A nanobody against a bacterial peroxiredoxin

The target was a protein annotated as a peroxiredoxin, from an unclassified member of Candidatus Aminicenantes, and the sequence used may be only one domain of it. The binder was a nanobody of 118 residues, numbered here sequentially along the chain and not by an antibody scheme.

Target sequence: MAKKMVLALASSGVEKLTVGGIILSGAVAQDMEVKVFLLLGGAYAFRKDVADKIQDPGEAHYNKEELLNGFQRANVPYWLDYYKQAKELGNVTFLLCGTAGKIWISDKPEDFVDLVDEVCGIGEYISSIEEADFHIII

Starting nanobody: QVQLQESGGGLVQAGGSLRLSCAASGYTISDFLTGWYRQAPGKEREFVAAILLLGPAKYADSVKGRFTISRDNAKNTVYLQMNSLKPEDTAVYYCAAINLSRGKRTYWGQGTQVTVSS

Modelled complex:
Amino acid sequence: MAKKMVLALASSGVEKLTVGGIILSGAVAQDMEVKVFLLLGGAYAFRKDVADKIQDPGEAHYNKEELLNGFQRANVPYWLDYYKQAKELGNVTFLLCGTAGKIWISDKPEDFVDLVDEVCGIGEYISSIEEADFHIII
Amino acid sequence: QVQLQESGGGLVQAGGSLRLSCAASGYTISDFLTGWYRQAPGKEREFVAAILLLGPAKYADSVKGRFTISRDNAKNTVYLQMNSLKPEDTAVYYCAAINLSRGKRTYWGQGTQVTVSS
Repeated sequence: MAKKMVLALASSGVEKLTVGGIILSGAVAQDMEVKVFLLLGGAYAFRKDVADKIQDPGEAHYNKEELLNGFQRANVPYWLDYYKQAKELGNVTFLLCGTAGKIWISDKPEDFVDLVDEVCGIGEYISSIEEADFHIII
Repeated sequence: QVQLQESGGGLVQAGGSLRLSCAASGYTISDFLTGWYRQAPGKEREFVAAILLLGPAKYADSVKGRFTISRDNAKNTVYLQMNSLKPEDTAVYYCAAINLSRGKRTYWGQGTQVTVSS
């Protein structure tokens, strides 16, 4: 039986989204079933008008230029590419928290990048982590 | 312009091995999601293997443990080492390069035939 992961994205910091993408890539390579929940920061980052433009660190003491230069030296792709790759090759469902969506724009999937599959509430999130083998929040 | 050229296909007995190559030009192979797909007669094209961004390989269940994907960045080439071949592996094998940046675009090679006889 495939292992199940819940990955919750609570931050819109570029380093957090990148780490989430790297974790998701590892899960896909291990053939896990993954549900990606877009909480407050994730819902912001996945807006159509935002997703291509995130460069700021979420951690207040990080130097932005140093971080971005480090990504370039290590050949780290833009954070969103990890999630697109996971959708292309993995068993991955992206779920938008409806309240988080409304805080930023709406609970309508068309206001978010095409990766978003469903809109959900906190009940589905809790039920999903109860069933998961792994739960990670970033 | 992005071009992909496969080679290494052929006829092999069951239990044998083949190594496919995909030579890429017009892009740097580490910048795209690059992998292998196959299509048997009368079936839809299916995923075989890919090298994911920043490193891990993913395999279809049907080839796991028998096939190994690798790349040589200096030669701008991706390889598929196919061991313990079965008649069910008979298909046209396609190299694919997928640019996941703004507006997904997929480039395909022309394919190379692999035939595994009993």

The site on the target was largely helical. One helix supplied Ser25, Gly26, Val28 and Ala29, and another supplied Leu80, Asp81, Tyr82, Lys84, Gln85, Glu88 and Leu89. Loop residues Asp31, Asp52, Asn75, Pro77 and Tyr78 completed the surface. All structures and effects described here were computed, and none was measured in a laboratory. Each variant was made from the best design so far, called the reference, and compared with it.

The first variant, A57L in CDR2, was predicted to bind more tightly than the starting design. Alanine and leucine alike only grazed the target's Ala29, and the neighboring binder residue Pro56 lost its packing there, so the contacts did not explain the gain. This variant became the reference.

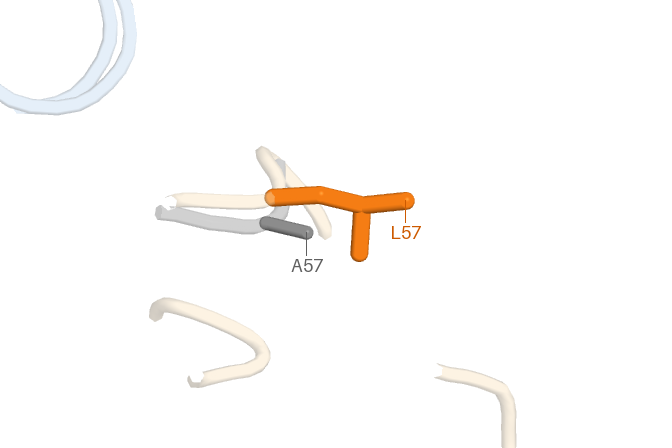
The A57L change, with the old side chain in gray and the new in orange; target residues, blue in these close-ups, are too distant to be drawn here. In every panel, a dashed line is a polar contact in that particular model; some don't hold up in repeat predictions, and the text doesn't count them.

With L100F in CDR3, computed binding went up. Leucine had packed against the target's Lys84 and Gln85 and formed a backbone hydrogen bond to Lys84. Phenylalanine preserved these interactions and also reached Asp81 and Glu88. The broad ring probably covered more of the helix face, where even charged side chains offer nonpolar carbon to pack against. The change was kept.

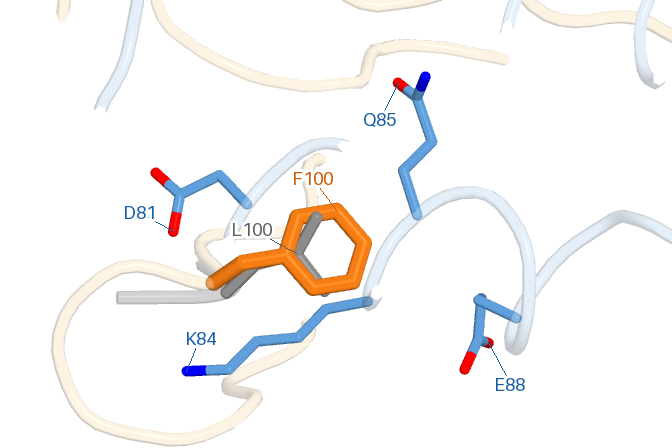
L100F beside target residues Asp81, Lys84, Gln85 and Glu88.

S101R, at the next position in CDR3, left predicted binding about the same. Serine had made only marginal contact with the target's Asp81, whereas arginine lay against Tyr78. The added packing brought no evident benefit, and serine stayed.

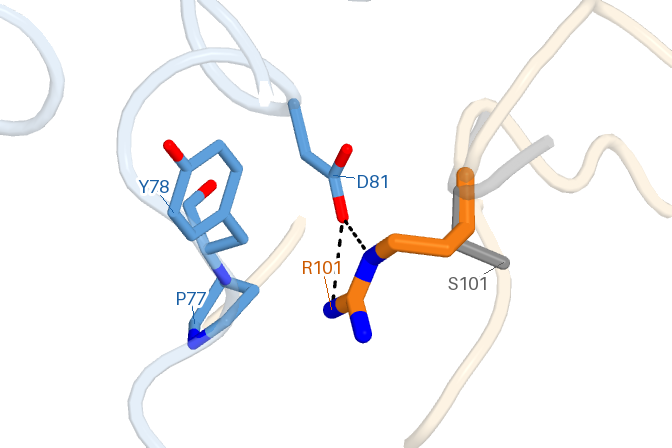
S101R with target residues Pro77, Tyr78 and Asp81.

Together, L53P in CDR2 and F100I in CDR3 were predicted to destabilize the complex greatly. In the reference, Leu53 packed against the target's Pro77, Asp81, Tyr82 and Gln85, with a backbone hydrogen bond to Gln85, while Phe100 covered the adjoining helix surface. The variant could not be placed on the target with confidence. Proline restricts the backbone and lacks an amide hydrogen, and isoleucine offers less surface than phenylalanine, so either change could have been responsible. Neither was kept.

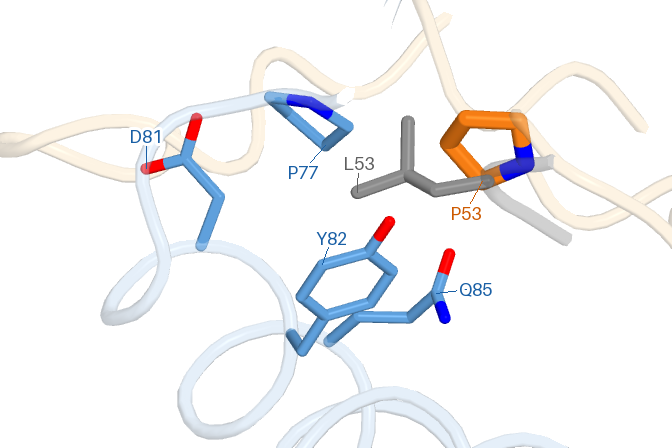
L53P laid onto the earlier design's pose, near target residues Pro77, Asp81, Tyr82 and Gln85.

The variant carrying L53I and S101G was a poorer predicted binder. Isoleucine retained the hydrogen bond to the target's Gln85 and most of leucine's packing, but no longer packed against Asp81. Gly101 traded serine's faint contact with Asp81 for a backbone hydrogen bond to Lys84. Branching nearer the backbone may have spoiled the fit at position 53, or glycine may have loosened CDR3. The two effects could not be separated, and the reference stood.

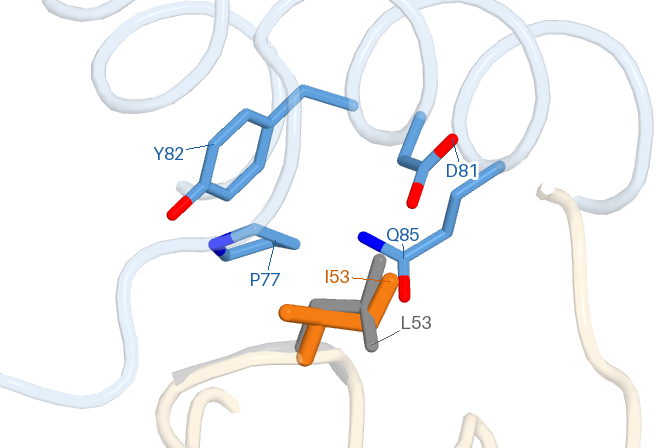
L53I among target residues Pro77, Asp81, Tyr82 and Gln85.

K58R in CDR2, combined with I98W and K104N in CDR3, was computed to be strongly unfavorable. Lys58 had laid its chain across the target's Val28, Ala29 and Leu89, hydrogen-bonded to the backbone of Val28 and formed a salt bridge with the target's Asp31. Ile98 and Lys104 had both packed against Glu88, with the lysine also pairing with its charge. No reliable structure of the new complex emerged. A bulkier cationic group, crowding by tryptophan and the loss of a positive charge were all plausible causes, and the set was discarded.

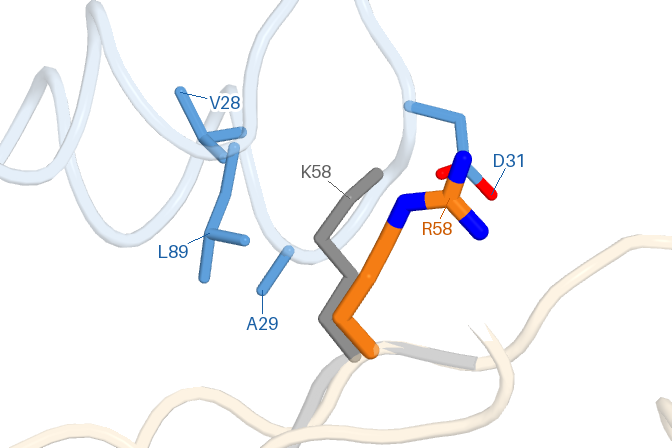
K58R laid onto the earlier design's pose, with target residues Val28, Ala29, Asp31 and Leu89.

L54G in CDR2 and R102K in CDR3 were jointly predicted to stabilize the complex. Leu54 had packed against the target's Val76, Pro77 and Tyr82, whereas glycine merely brushed Tyr82. Arg102 had no persistent contact in the reference, and lysine only approached Lys84. Elsewhere, the binder's Leu52 gained packing on Val28, and Ile98 lost its packing on Glu88. Glycine may have let CDR2 settle more comfortably, although neither change was tested alone. Both entered the reference.

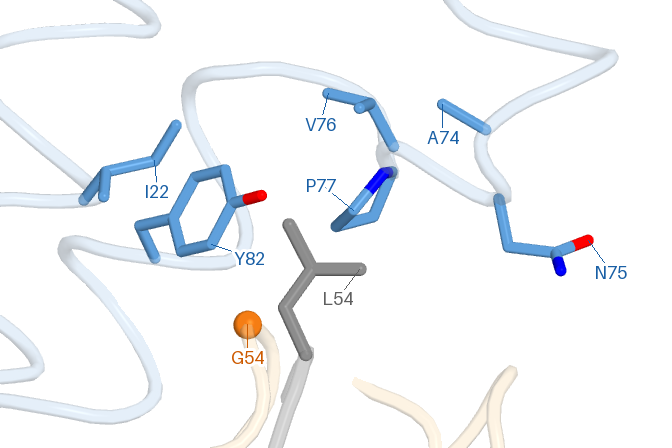
L54G with target residues Ile22, Ala74, Asn75, Val76, Pro77 and Tyr82.

S30V in CDR1 made no appreciable difference to computed binding. Valine, like serine, sat just within reach of the target's Asn75, apparently with little nonpolar surface to bury against. It was not adopted.

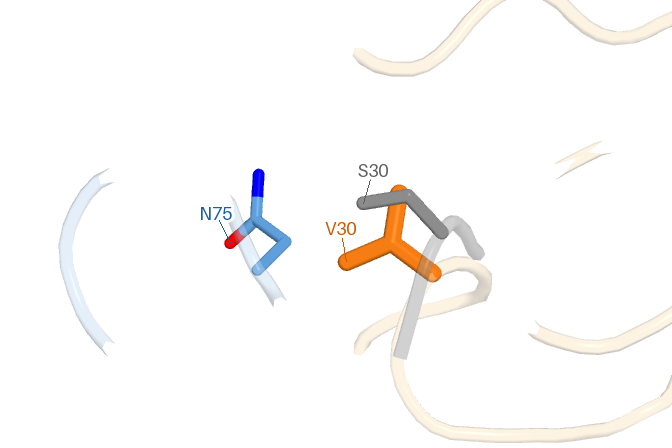
S30V near the target's Asn75.

S101R, tried on the current reference, was computed to be neutral. Here serine hydrogen-bonded to the target's Asp81. Arginine formed salt bridges with Asp52 and Asp81 and packed against Tyr78, but it also came close to the positively charged Lys84. That repulsion, along with the cost of taking charged groups out of water, may have offset the attraction. Serine was retained.

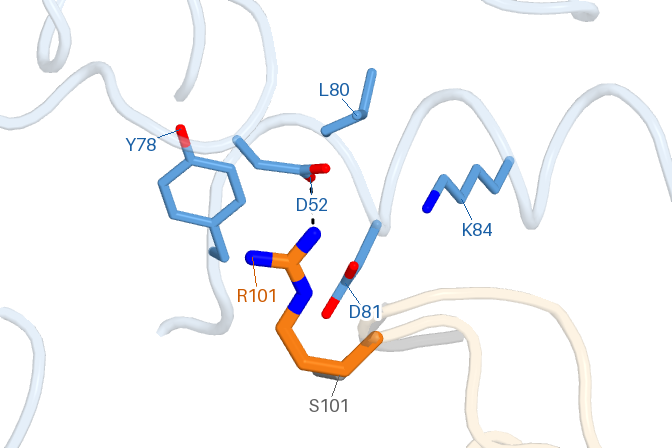
S101R among target residues Asp52, Tyr78, Leu80, Asp81 and Lys84.

After R105K in CDR3, predicted binding was essentially unchanged. Neither side chain made lasting contact with the target, and the exchange preserved the charge, so arginine remained.

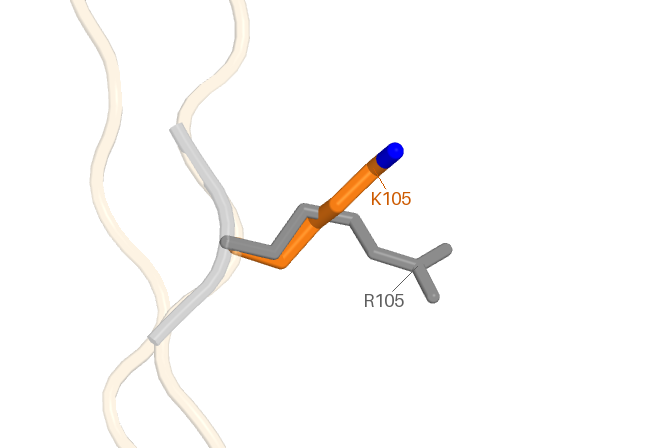
R105K, with no target residue close enough to be drawn.

When S30E and L33Y were introduced together in CDR1, computed binding went down. Glu30 packed against the target's Asn75, which serine had scarcely reached. Leu33 had packed against Gln85 and Leu89, but tyrosine held only Leu89, and the binder's Phe47 and Lys58 both lost their packing on that residue. A new backbone hydrogen bond from Leu53 to the target's Ser25 and packing of Pro56 on Ala29 did not compensate. The larger tyrosine may have disturbed the cluster around Leu89, though a contribution from the glutamate could not be excluded. The pair was dropped.

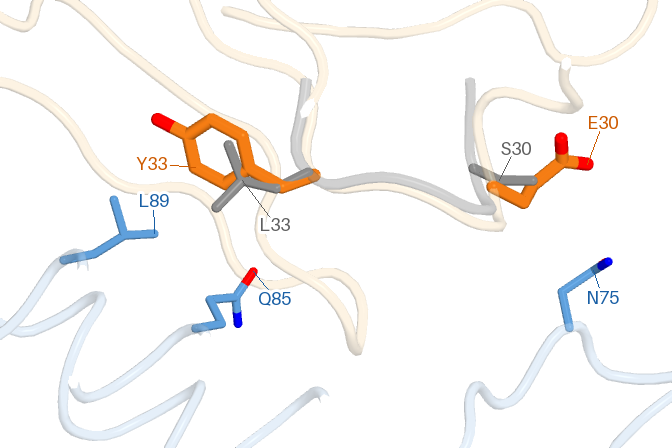
L33Y and S30E with target residues Asn75, Gln85 and Leu89.

S30D was predicted to bind about as tightly as the reference. Aspartate remained at the fringe of the target's Asn75, as serine and valine had, suggesting that this edge position tolerated short side chains of quite different chemistry. Serine stayed.

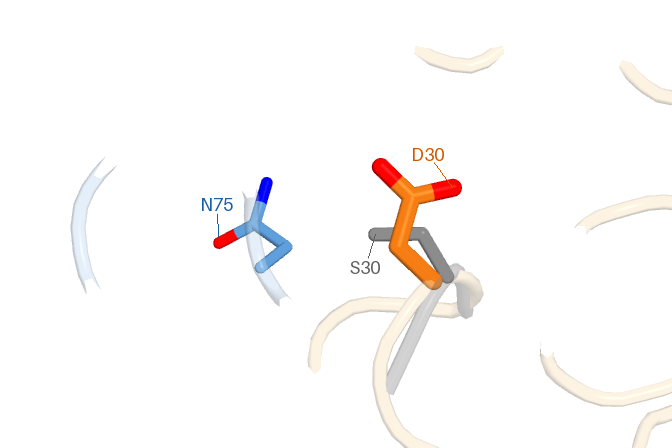
S30D beside the target's Asn75.

D31N, also in CDR1, had no clear effect on computed binding. The binder's residue 31 only skimmed the target's Asn75, with or without its charge. Leu53 gained a backbone hydrogen bond to the target's Ser25 and Pro56 packed against Ala29, but these shifts brought no advantage, and the change was set aside.

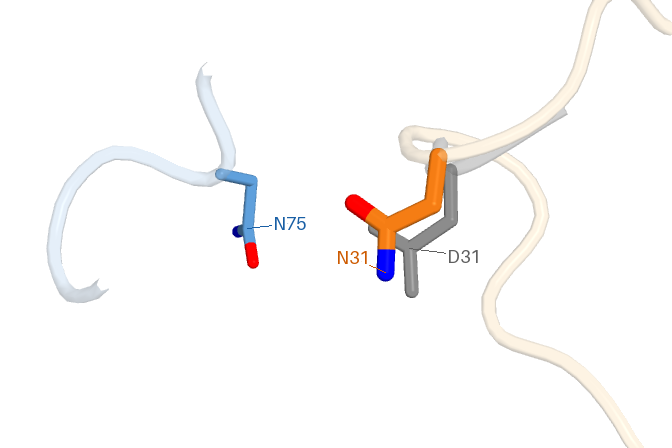
D31N near the target's Asn75.

The CDR2 changes L53E and P56S gave a much poorer predicted binder. Leu53 had been seated against the target's Pro77, Asp81, Tyr82 and Gln85, and Pro56 against Ser25 and Gly26. The variant's position on the target was too uncertain for contacts to be assigned. Glutamate would have brought a negative charge into a packed site beside Asp81, while serine would have removed proline's rigidity and nonpolar ring. Either could have mattered, and neither was carried forward.

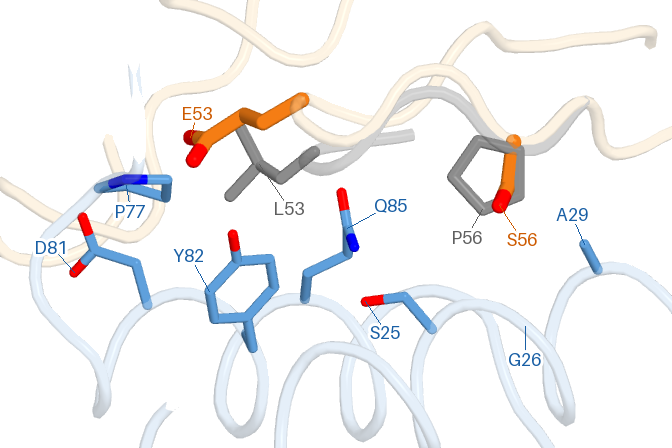
L53E and P56S laid onto the earlier design's pose, with target residues Ser25, Gly26, Ala29, Pro77, Asp81, Tyr82 and Gln85.

With S101A, computed binding held steady. Alanine gave up serine's hydrogen bond to the target's Asp81, while the binder's Leu53 gained a backbone hydrogen bond to Ser25. The serine hydroxyl appeared dispensable, but its removal offered no gain, and the reference stood.

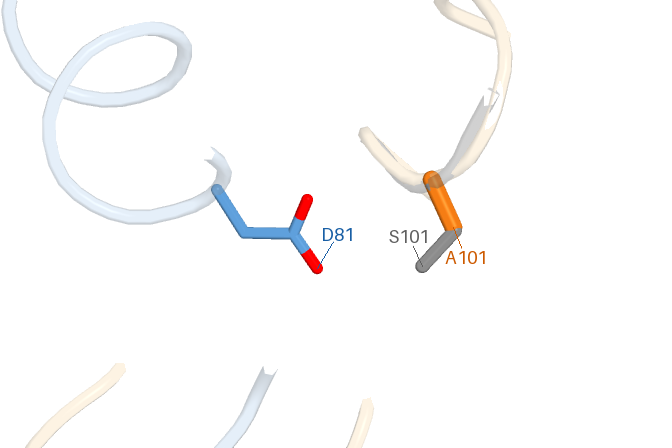
S101A next to the target's Asp81.

A variant combining T34N in CDR1 with S101R and K102G in CDR3 was predicted to bind more tightly. Position 34 had no steady contact before or after, and glycine at 102 only grazed the target's Lys84, as lysine had. Arg101 replaced serine's hydrogen bond with salt bridges to Asp52 and Asp81 and packing on Tyr78 and Asp81, again close to Lys84. The binder's Ser30 gained a backbone hydrogen bond to Asn75. Removing a positive charge near Lys84 or altering the loop conformations might have helped, but the contacts singled out no cause. All three changes passed into the reference.

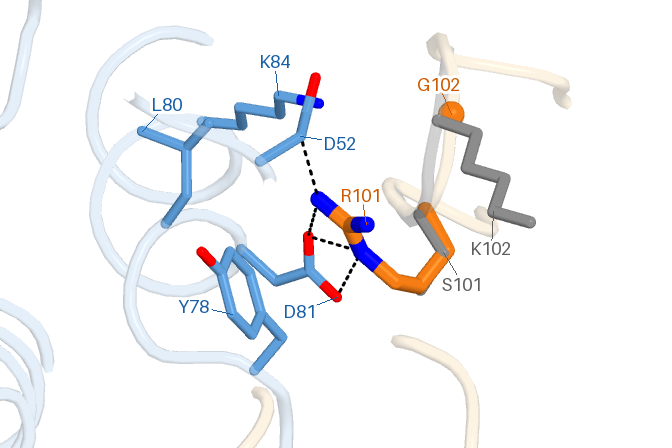
S101R and K102G with target residues Asp52, Tyr78, Leu80, Asp81 and Lys84.

The reversion R101S left computed binding much as it was. Serine barely reached the target's Asp81, and the salt bridges and the packing on Tyr78 disappeared, as did the like-charge approach to Lys84. The preceding gain therefore seemed to come from T34N, K102G or both. Arginine remained because the reversion was no improvement.

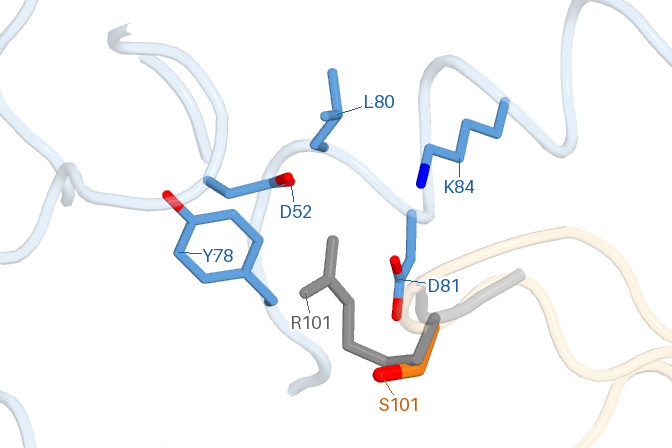
R101S among target residues Asp52, Tyr78, Leu80, Asp81 and Lys84.

The best design overall carried T34N, L54G, A57L, L100F, S101R and R102G relative to the start. It was a far better predicted binder than the starting nanobody, and its interface was modelled with confidence.

Final nanobody: QVQLQESGGGLVQAGGSLRLSCAASGYTISDFLNGWYRQAPGKEREFVAAILLGGPLKYADSVKGRFTISRDNAKNTVYLQMNSLKPEDTAVYYCAAINFRGGKRTYWGQGTQVTVSS

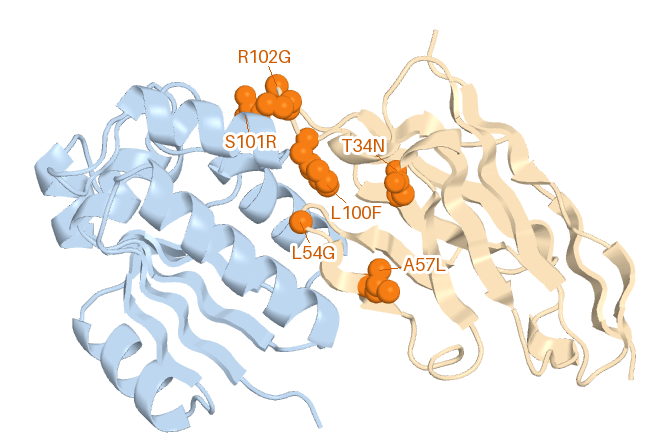
The whole final complex, with the target in pale blue, the binder in pale orange and side chains that differ from the start as orange spheres.

For this target, the predictions favored nonpolar packing around the helix bearing Gln85. Binder position 100 did better with an aromatic ring spanning the target's Asp81, Lys84, Gln85 and Glu88, the clearest gain traceable to a single change and its contacts. Leucine suited position 53, against Asp81, Tyr82 and Gln85. The binder's Leu33 and Phe47 covered the target's Leu89, and Leu52 covered Val28 and Ala29. Flanking this core, the binder's Lys58 and Lys64 paired with the target's Asp31, and Lys104 with Glu88.

The predictions also favored leucine at binder position 57, for reasons the contacts left unclear, and, as parts of combined changes, glycine at 54 and 102 and asparagine at 34. Positions 30, 31, 101 and 105 tolerated the single changes tried, and even new salt bridges from 101 added no evident predicted affinity. The changes to avoid were proline, isoleucine or glutamate at 53, tyrosine at 33, isoleucine at 100, loss of Pro56, and joint replacement of Lys58, Ile98 and Lys104, with the caution that each was computed to be unfavorable only in combination with other changes.